# Mutating a minibinder against pre-mRNA-splicing factor 38

The target is pre-mRNA-splicing factor 38 from Pleistophoridae.

Target sequence: MLIYRLFSNPIKEKIFKSPYFKEIRTYDLNQTITEAQQLSSIGSLVYGSPHQFICLLQKLESLNIGDSIILEKYHEALKGDNSSFVMFFVFYIRMTVRMKGDFEEIRRNLCSDESLINIIDENNEHYTITIKEMLNMLKNDRYVLGIFMKNV

Starting binder sequence: SEEEKEQEEKEDLLKEEAEKGKKIVDAVAKKEEDAENAKYPGDGEEVKAARAARRKRFRKERQRLYNIVYNALEAIINQ

Co-folded model of the target and the binder:
Amino acid sequence: MLIYRLFSNPIKEKIFKSPYFKEIRTYDLNQTITEAQQLSSIGSLVYGSPHQFICLLQKLESLNIGDSIILEKYHEALKGDNSSFVMFFVFYIRMTVRMKGDFEEIRRNLCSDESLINIIDENNEHYTITIKEMLNMLKNDRYVLGIFMKNV
Amino acid sequence: SEEEKEQEEKEDLLKEEAEKGKKIVDAVAKKEEDAENAKYPGDGEEVKAARAARRKRFRKERQRLYNIVYNALEAIINQ
Repeated sequence: MLIYRLFSNPIKEKIFKSPYFKEIRTYDLNQTITEAQQLSSIGSLVYGSPHQFICLLQKLESLNIGDSIILEKYHEALKGDNSSFVMFFVFYIRMTVRMKGDFEEIRRNLCSDESLINIIDENNEHYTITIKEMLNMLKNDRYVLGIFMKNV
Repeated sequence: SEEEKEQEEKEDLLKEEAEKGKKIVDAVAKKEEDAENAKYPGDGEEVKAARAARRKRFRKERQRLYNIVYNALEAIINQ
């Protein structure tokens, strides 16, 4: 049970058709990470258009990167101060069945982290939640920011 | 393997049906939120704050309903 698909087919179709994804389609890992480092918010579909966050997640999935490299990049992101960039790796790790133990370790390490994440919802409304709150949603909810959470 | 392919197909079906359920939940919740907002018209700061609080409450309620719908569909598909 190791086949990973972050997004449903309808969502993937919107991502693949977007001008942003066509631009990043050929990026390698370093280019993808450089783009993710520029995130100032996270989101899913905003008025039916894909946010850069889910485009970059789909790109990262397509690169088929080894788990140890993902963890290394996550730990590097933790040293900075960009919560959106940290969440880029956390969402990927949460959705990767092989990495469910790593996700639980992340939850333990960040369970009291009140750093703010900027979120844009489907109606283009902006709000914030803490990393602590987002981790609880990723554990307990089946649907977070338009992404179905695998049953782990 | 054949087992892996079967599980992937069930996951795809589940996601497809869950998207349909999500649309229904969203439509019902929007109708209810709009009805509550209509009870308190105006554009003063207290009215705006109440609408923001209401939006947050309905976001949590939608999340709860998504979980219920998803779990029911998962049980049906995996029987």

All structures and effects on binding described here are computed predictions, not laboratory measurements.

Round 1. The binder's Glu16, a first-helix residue with no lasting target contact, is mutated to Lys. With this mutation in place, the binder is predicted to match the starting design, which remains the working design. Lysine finds no steady partner either, which probably explains why reversing the charge matters so little.

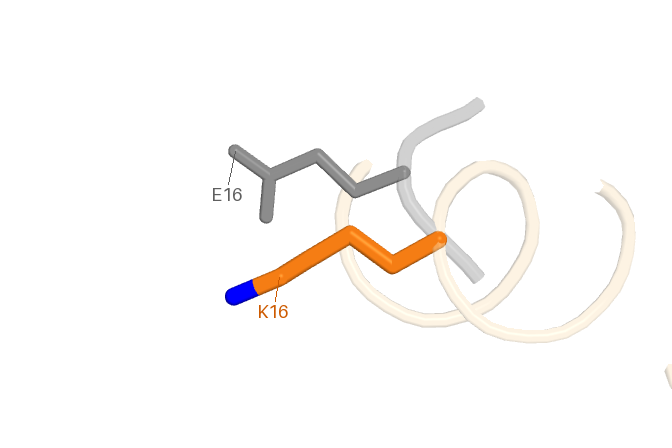
Glu16 to Lys, with the old side chain gray and the new one orange; target residues, blue in other close-ups, are too distant to be drawn. Throughout, dashed lines are the polar contacts of just the one model drawn; the text follows the consensus of the predictions, so the two can differ.

Round 2. Asp12 to Asn neutralizes a first-helix side chain that forms a salt bridge with target Arg5. All told, the variant is predicted to bind no differently, and it is set aside. Asn12 only grazes target Tyr4, while binder Arg59 gains a salt bridge with target Asp121. Either the original bridge contributes little in this pose or the new one compensates.

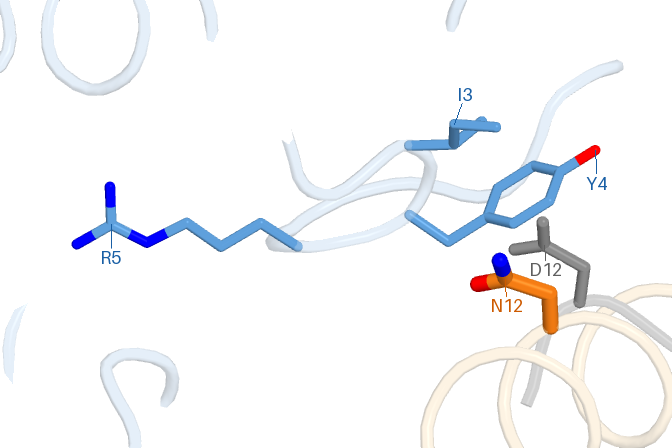
Asp12 to Asn, beside target Ile3, Tyr4 and Arg5.

Round 3. Glu11 to Phe and Asp26 to Met make two first-helix acids hydrophobic. Glu11 pairs with target Lys150, whereas Asp26 lies near the like charge of target Glu122. If both mutations are introduced, binding is expected to weaken, so neither is kept. The variant cannot be placed reliably on the target. Losing the salt bridge may outweigh any relief from repulsion, but the two effects cannot be separated.

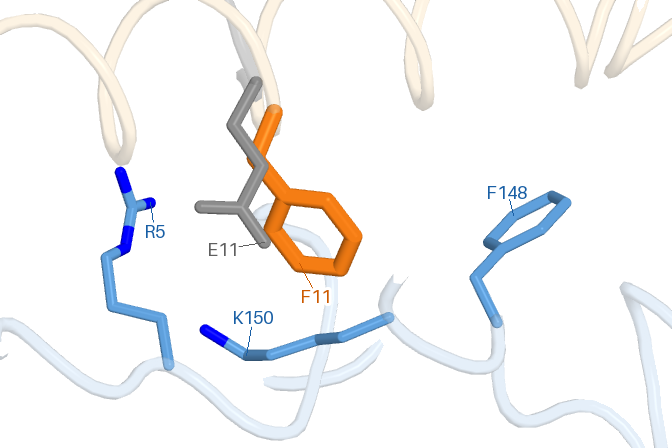
Glu11 to Phe, laid onto the earlier design's pose, with target Arg5, Phe148 and Lys150.

Round 4. Glu8 to Gln is combined with Gln63 to Met. Glu8, in the first helix, forms a salt bridge with target Arg5; Gln63, in the second, rests against target Asp141 and hydrogen-bonds to the backbone of target Tyr143. With both in place, the binder is predicted to underperform the working design. Its pose is uncertain. Methionine cannot replace the amide's hydrogen bond and glutamine cannot form a salt bridge, so either change could be responsible.

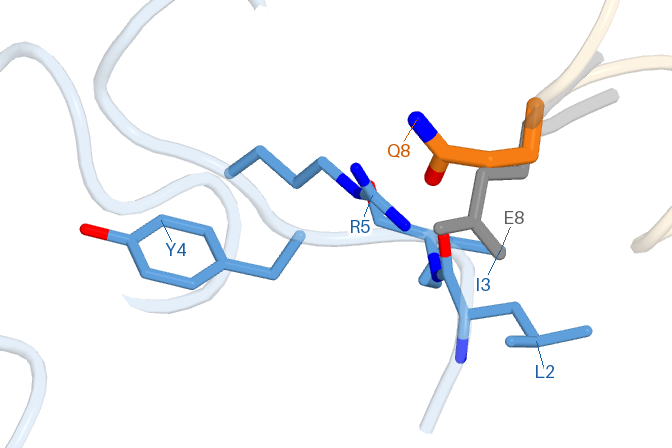
Glu8 to Gln, with target Leu2, Ile3, Tyr4 and Arg5.

Round 5. Glu8 to Met removes the same bridge to target Arg5, while Asn71 to Asp alters a second-helix residue that hydrogen-bonds to target Arg142. All told, modelled binding is about the same, and the working design stands. Met8 brushes Arg5, and Asp71 forms a salt bridge with Arg142. One ion pair may offset the other, or neither may count for much.

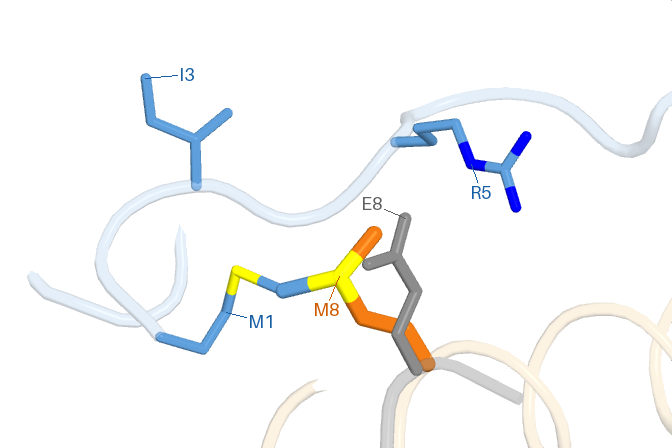
Glu8 to Met, with target Met1, Ile3 and Arg5.

Round 6. Tyr70 to Gln removes a second-helix ring that lies against target Arg142 and Phe148. If this mutation is introduced, binding is predicted to weaken, so tyrosine stays. No dependable pose emerges for the variant. An aromatic ring offers a broad face to both arginine and phenylalanine, and a small, flexible amide is probably a poor substitute.

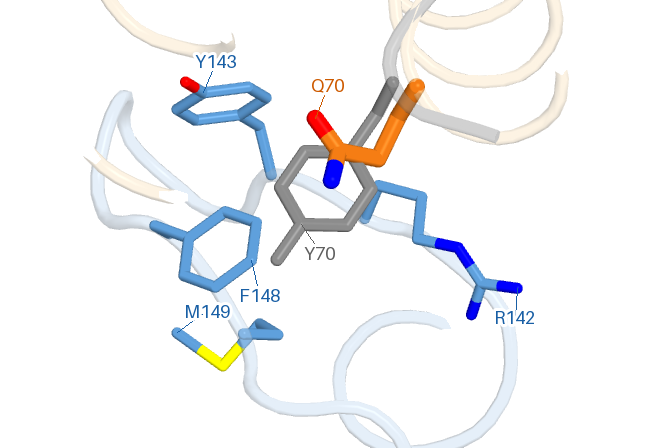
Tyr70 to Gln, with target Arg142, Tyr143, Phe148 and Met149.

Round 7. Asp12 to Gly deletes a side chain that pairs with target Arg5. With glycine in place, the binder appears in the prediction to match the working design, which is retained. Gly12 has no persistent target contact. Together with round 2, this suggests that the Asp12 salt bridge is dispensable in the present pose.

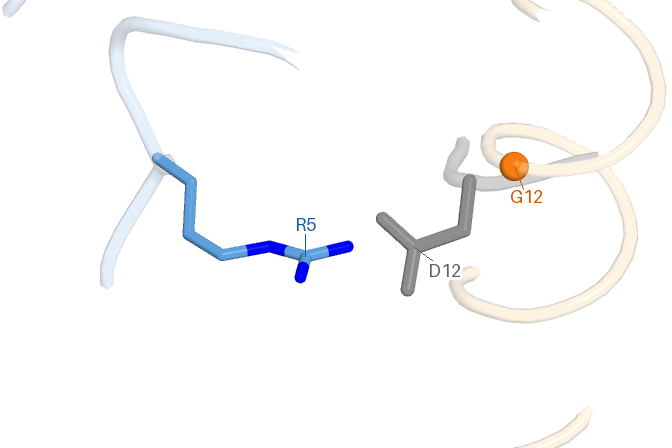
Asp12 to Gly, beside target Arg5.

Round 8. Glu8 to Lys and Tyr70 to Arg replace an acid paired with target Arg5 and the ring that meets target Arg142 and Phe148. All told, the variant is predicted to bind far more weakly, and it is dropped. Its placement is unreliable. Each mutation would bring positive charge near a target arginine, so repulsion may compound the loss of the ring.

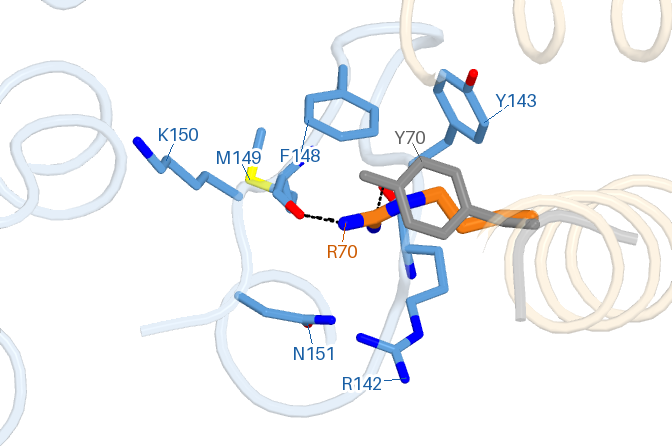
Tyr70 to Arg, with target residues including Arg142, Tyr143, Phe148 and Lys150.

Round 9. Lys15 to Arg changes a first-helix residue that hydrogen-bonds to the backbone of target Arg5 and touches target Ser8 and Phe148. If arginine is introduced, binding is expected to improve, and the variant becomes the working design. Arg15 preserves those contacts, adds packing and a hydrogen bond with target Tyr4, and bonds to the backbone of target Phe7. Its flat guanidinium group, with several hydrogen-bond donors, seems to more than repay the closeness of the positive Arg5.

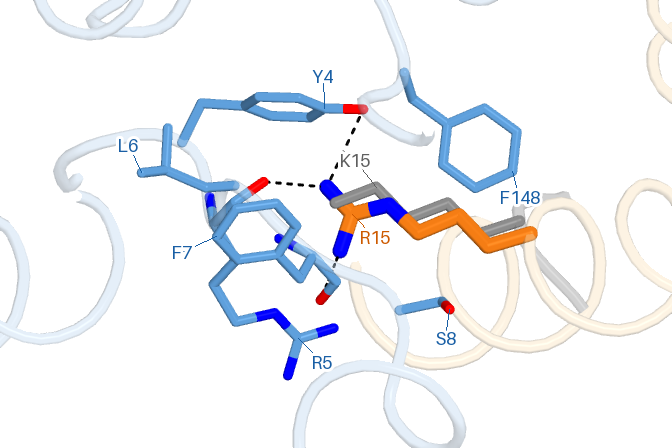
Lys15 to Arg, with target Tyr4 through Ser8 and Phe148.

Round 10. Asn71 to His and Glu74 to Lys alter two second-helix partners of target Arg142, one hydrogen-bonded and the other salt-bridged. With these mutations in place, the binder is predicted to fall short of the working design. His71 has no steady partner, and Lys74 only skims target Asn151. Binder Lys22 gains contact with target Gly146, but Arg15 loses its packing against target Tyr4, and binder Asn67 its hydrogen bond to target Asp141. Depriving Arg142 of two polar partners is a likely cause.

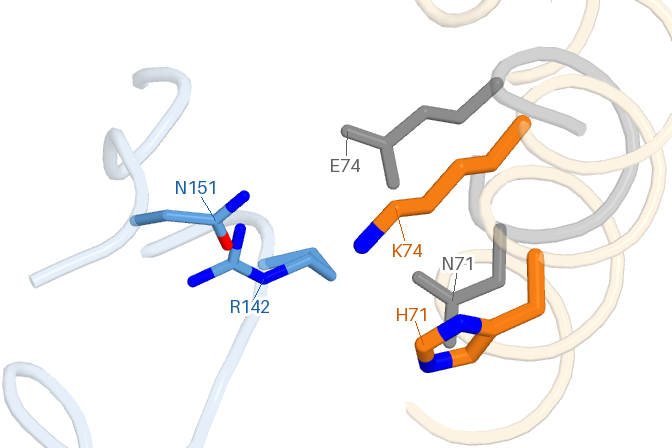
Asn71 to His and Glu74 to Lys, with target Arg142 and Asn151.

Round 11. Glu16 to Lys returns alongside Asn71 to Arg. Glu16 now just reaches target Pro10, and Asn71 hydrogen-bonds to target Arg142. All told, the variant is predicted to bind more strongly, and both mutations are carried forward. Lys16 rests on Pro10, while Arg71 lies along Arg142 and hydrogen-bonds to the backbone of target Asn140. The pose shifts: binder Glu4 meets target Ile3, and binder Glu8 packs against target Arg5 and bonds to it through its own backbone. Arg15 gives up contacts with target Tyr4, Arg5 and Ser8. Arginine's longer reach at position 71 may help, but Lys16 was tried alone only in an earlier design, so the credit cannot be assigned.

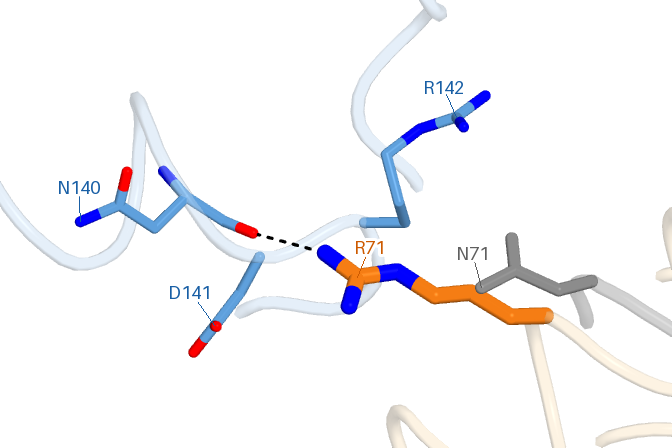
Asn71 to Arg, with target Asn140, Asp141 and Arg142.

Round 12. Lys22 to Met removes the charge from a first-helix side chain lying against target Glu122 and Tyr143. If methionine is introduced, predicted binding weakens greatly, so lysine stays. Met22 holds no steady contact, and farther along the helix, binder Glu4, Glu8 and Asp12 lose contacts with target Ile3, Arg5 and Asn9, respectively. A positive tip suits a site between an acid and an aromatic ring, and it may help position the whole helix.

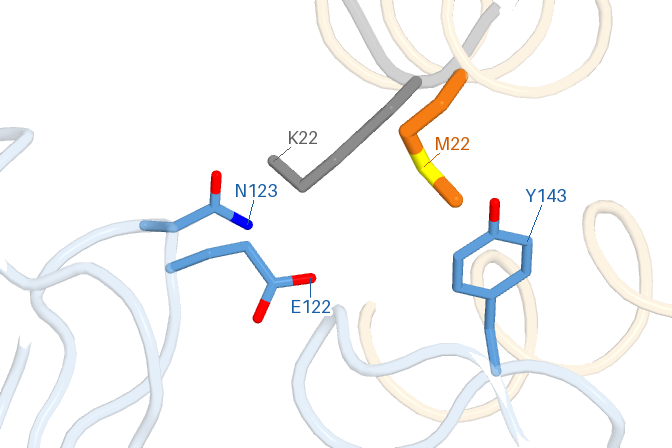
Lys22 to Met, with target Glu122, Asn123 and Tyr143.

Round 13. Asp12 to Tyr and Leu14 to Trp put two large rings on the first helix. In the current pose, Asp12 pairs with target Arg5, hydrogen-bonds to the side chain and backbone of target Asn9, and touches target Pro10. Leu14 scarcely reaches target Phe148. With both rings in place, the binder is predicted to fall far behind the working design. Tyr12 finds no stable partner, and the pose moves. Trp14 settles against target Arg142 and Phe148, and binder Glu19 also meets Phe148, but binder Glu8 and Glu11 lose their hold on Arg5. The new packing apparently cannot replace the lost polar network.

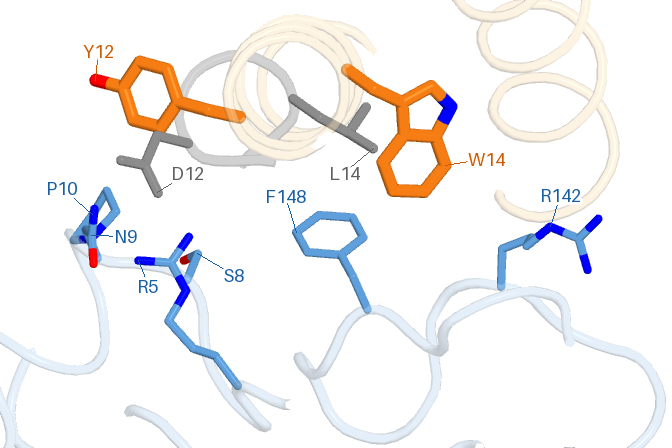
Asp12 to Tyr and Leu14 to Trp, with target Arg5, Ser8, Asn9, Pro10, Arg142 and Phe148.

Round 14. Glu8 to His is paired with Lys16 to Leu. Glu8 lies against target Arg5 and bonds to it through the binder's backbone, while Lys16 rests on target Pro10. All told, the variant binds more strongly in the prediction and becomes the working design. The new residues make the same contacts as the old, so contacts alone do not explain the gain. Leucine may better suit the nonpolar proline ring, and histidine may offer Arg5 a flatter surface.

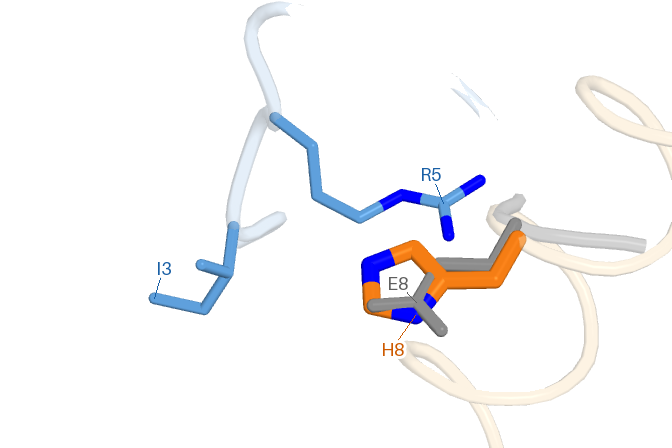
Glu8 to His, with target Ile3 and Arg5.

Round 15. Arg15 to Lys and Arg71 to Asn restore two starting residues. Arg15 now touches target Pro10, Ile11 and Phe148 and hydrogen-bonds to the backbone of target Gly146. Arg71 bonds to the backbone of target Asn140 and lies against target Arg142 despite their like charges. If both reversions are introduced, binding is expected to weaken, so the arginines stay. Lys15 keeps the same partners, whereas Asn71 loses Asn140 and hardly reaches Arg142. This points toward position 71, although the pair does not isolate it.

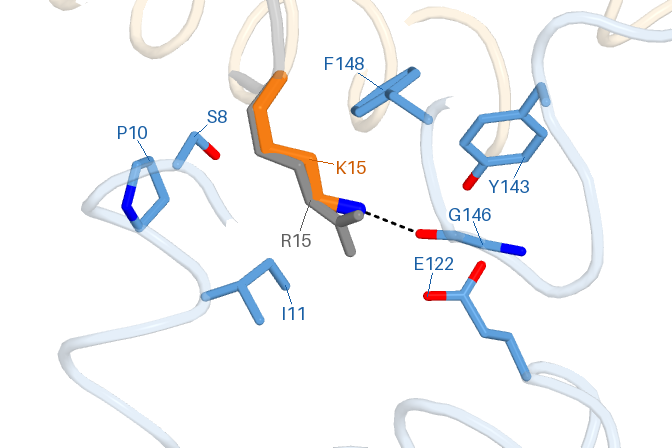
Arg15 to Lys, with target residues including Pro10, Ile11, Gly146 and Phe148.

Round 16. His8 to Glu accompanies Lys22 to Tyr. His8 holds target Arg5 by packing and a backbone hydrogen bond, and Lys22 spans target Glu122 and Tyr143. With this pair in place, the binder is predicted to underperform the working design by a wide margin. Glu8 trades the backbone bond for a salt bridge, and Tyr22 retains only Tyr143. Binder Asp26 loses its hydrogen bond to target Asn123 and sits near the like-charged Glu122, while binder Gln7 and Arg55 lose packing against target Leu2 and Glu125. As in round 12, removing the positive charge at position 22 is a plausible cause, though Glu8 may contribute.

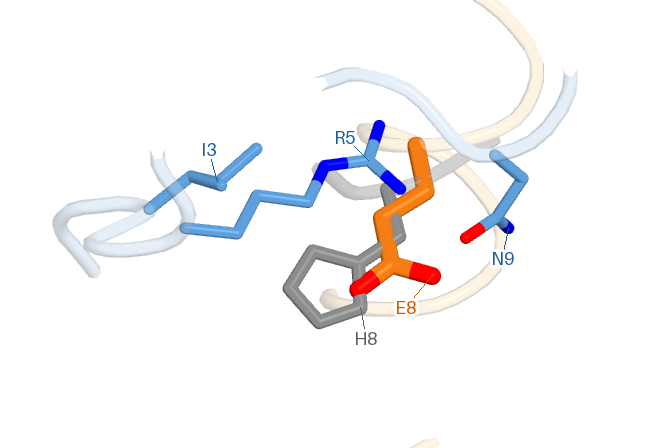
His8 to Glu, with target Ile3, Arg5 and Asn9.

Round 17. His8 to Gln replaces the ring lying against target Arg5 with an amide. All told, the variant is predicted to bind more weakly, and histidine is retained. Gln8 makes only glancing contact, and binder Glu11 and Asp12 both lose their salt bridges to Arg5. Binder Tyr66 also loses a hydrogen bond to target Asn123, although Lys22 gains a bridge with target Glu122. The histidine ring may hold Arg5 where the two acids can reach it.

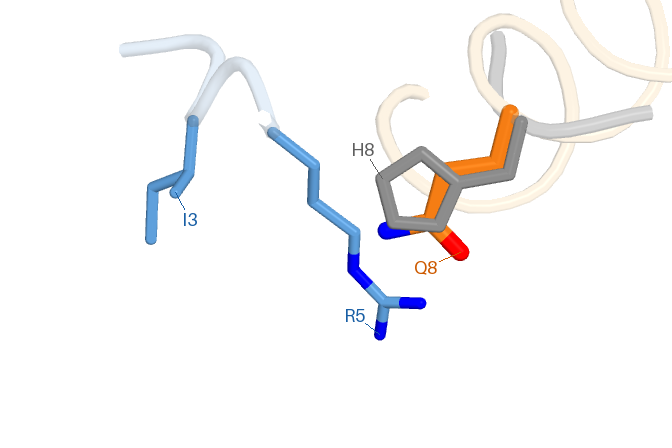
His8 to Gln, with target Ile3 and Arg5.

The best design overall comes from round 14. It carries Glu8 to His, Lys15 to Arg, Glu16 to Leu and Asn71 to Arg. Its interface is modelled with confidence, and it is predicted to bind far better than the starting design.

Final binder sequence: SEEEKEQHEKEDLLRLEAEKGKKIVDAVAKKEEDAENAKYPGDGEEVKAARAARRKRFRKERQRLYNIVYRALEAIINQ

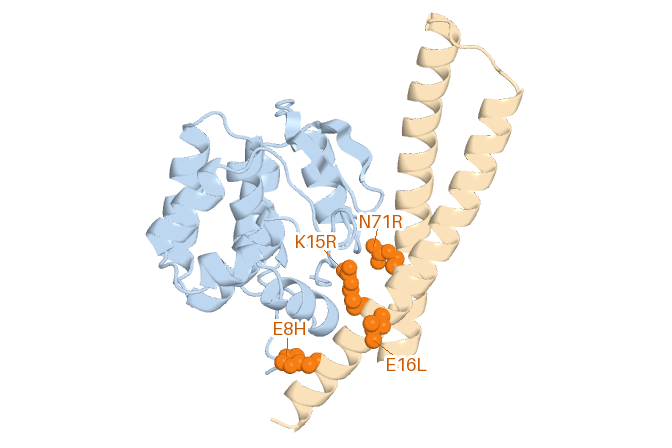
The final complex, with the target pale blue, the binder pale orange and the side chains that differ from the start shown as orange spheres.

Along the binder's first helix, the predictions favor histidine at position 8 and acids at 11 and 12, all gathered around target Arg5. They favor arginine at 15 against target Pro10, Ile11 and Phe148, and lysine at 22 between target Glu122 and Tyr143. Leucine at 16 appears to suit Pro10, though it is never tested alone.

Along the second helix, they favor tyrosine at 70 against target Arg142 and Phe148. Less directly, they support arginine at 71 reaching the backbone of target Asn140, and an acid at 74 paired with Arg142. Binder Gln63 and Asn67 supply amide hydrogen bonds around target Asp141 to Tyr143, while the untested binder Arg55, Arg59 and Arg62 pair with target Glu125.

The predictions disfavor removing the charge at 22 or the ring at 70, stripping target Arg142 of its polar partners, and placing bulky rings at 12 and 14 together. Tolerance may also depend on pose: binder Asp12 seems dispensable at first, yet makes several hydrogen bonds once the binder shifts.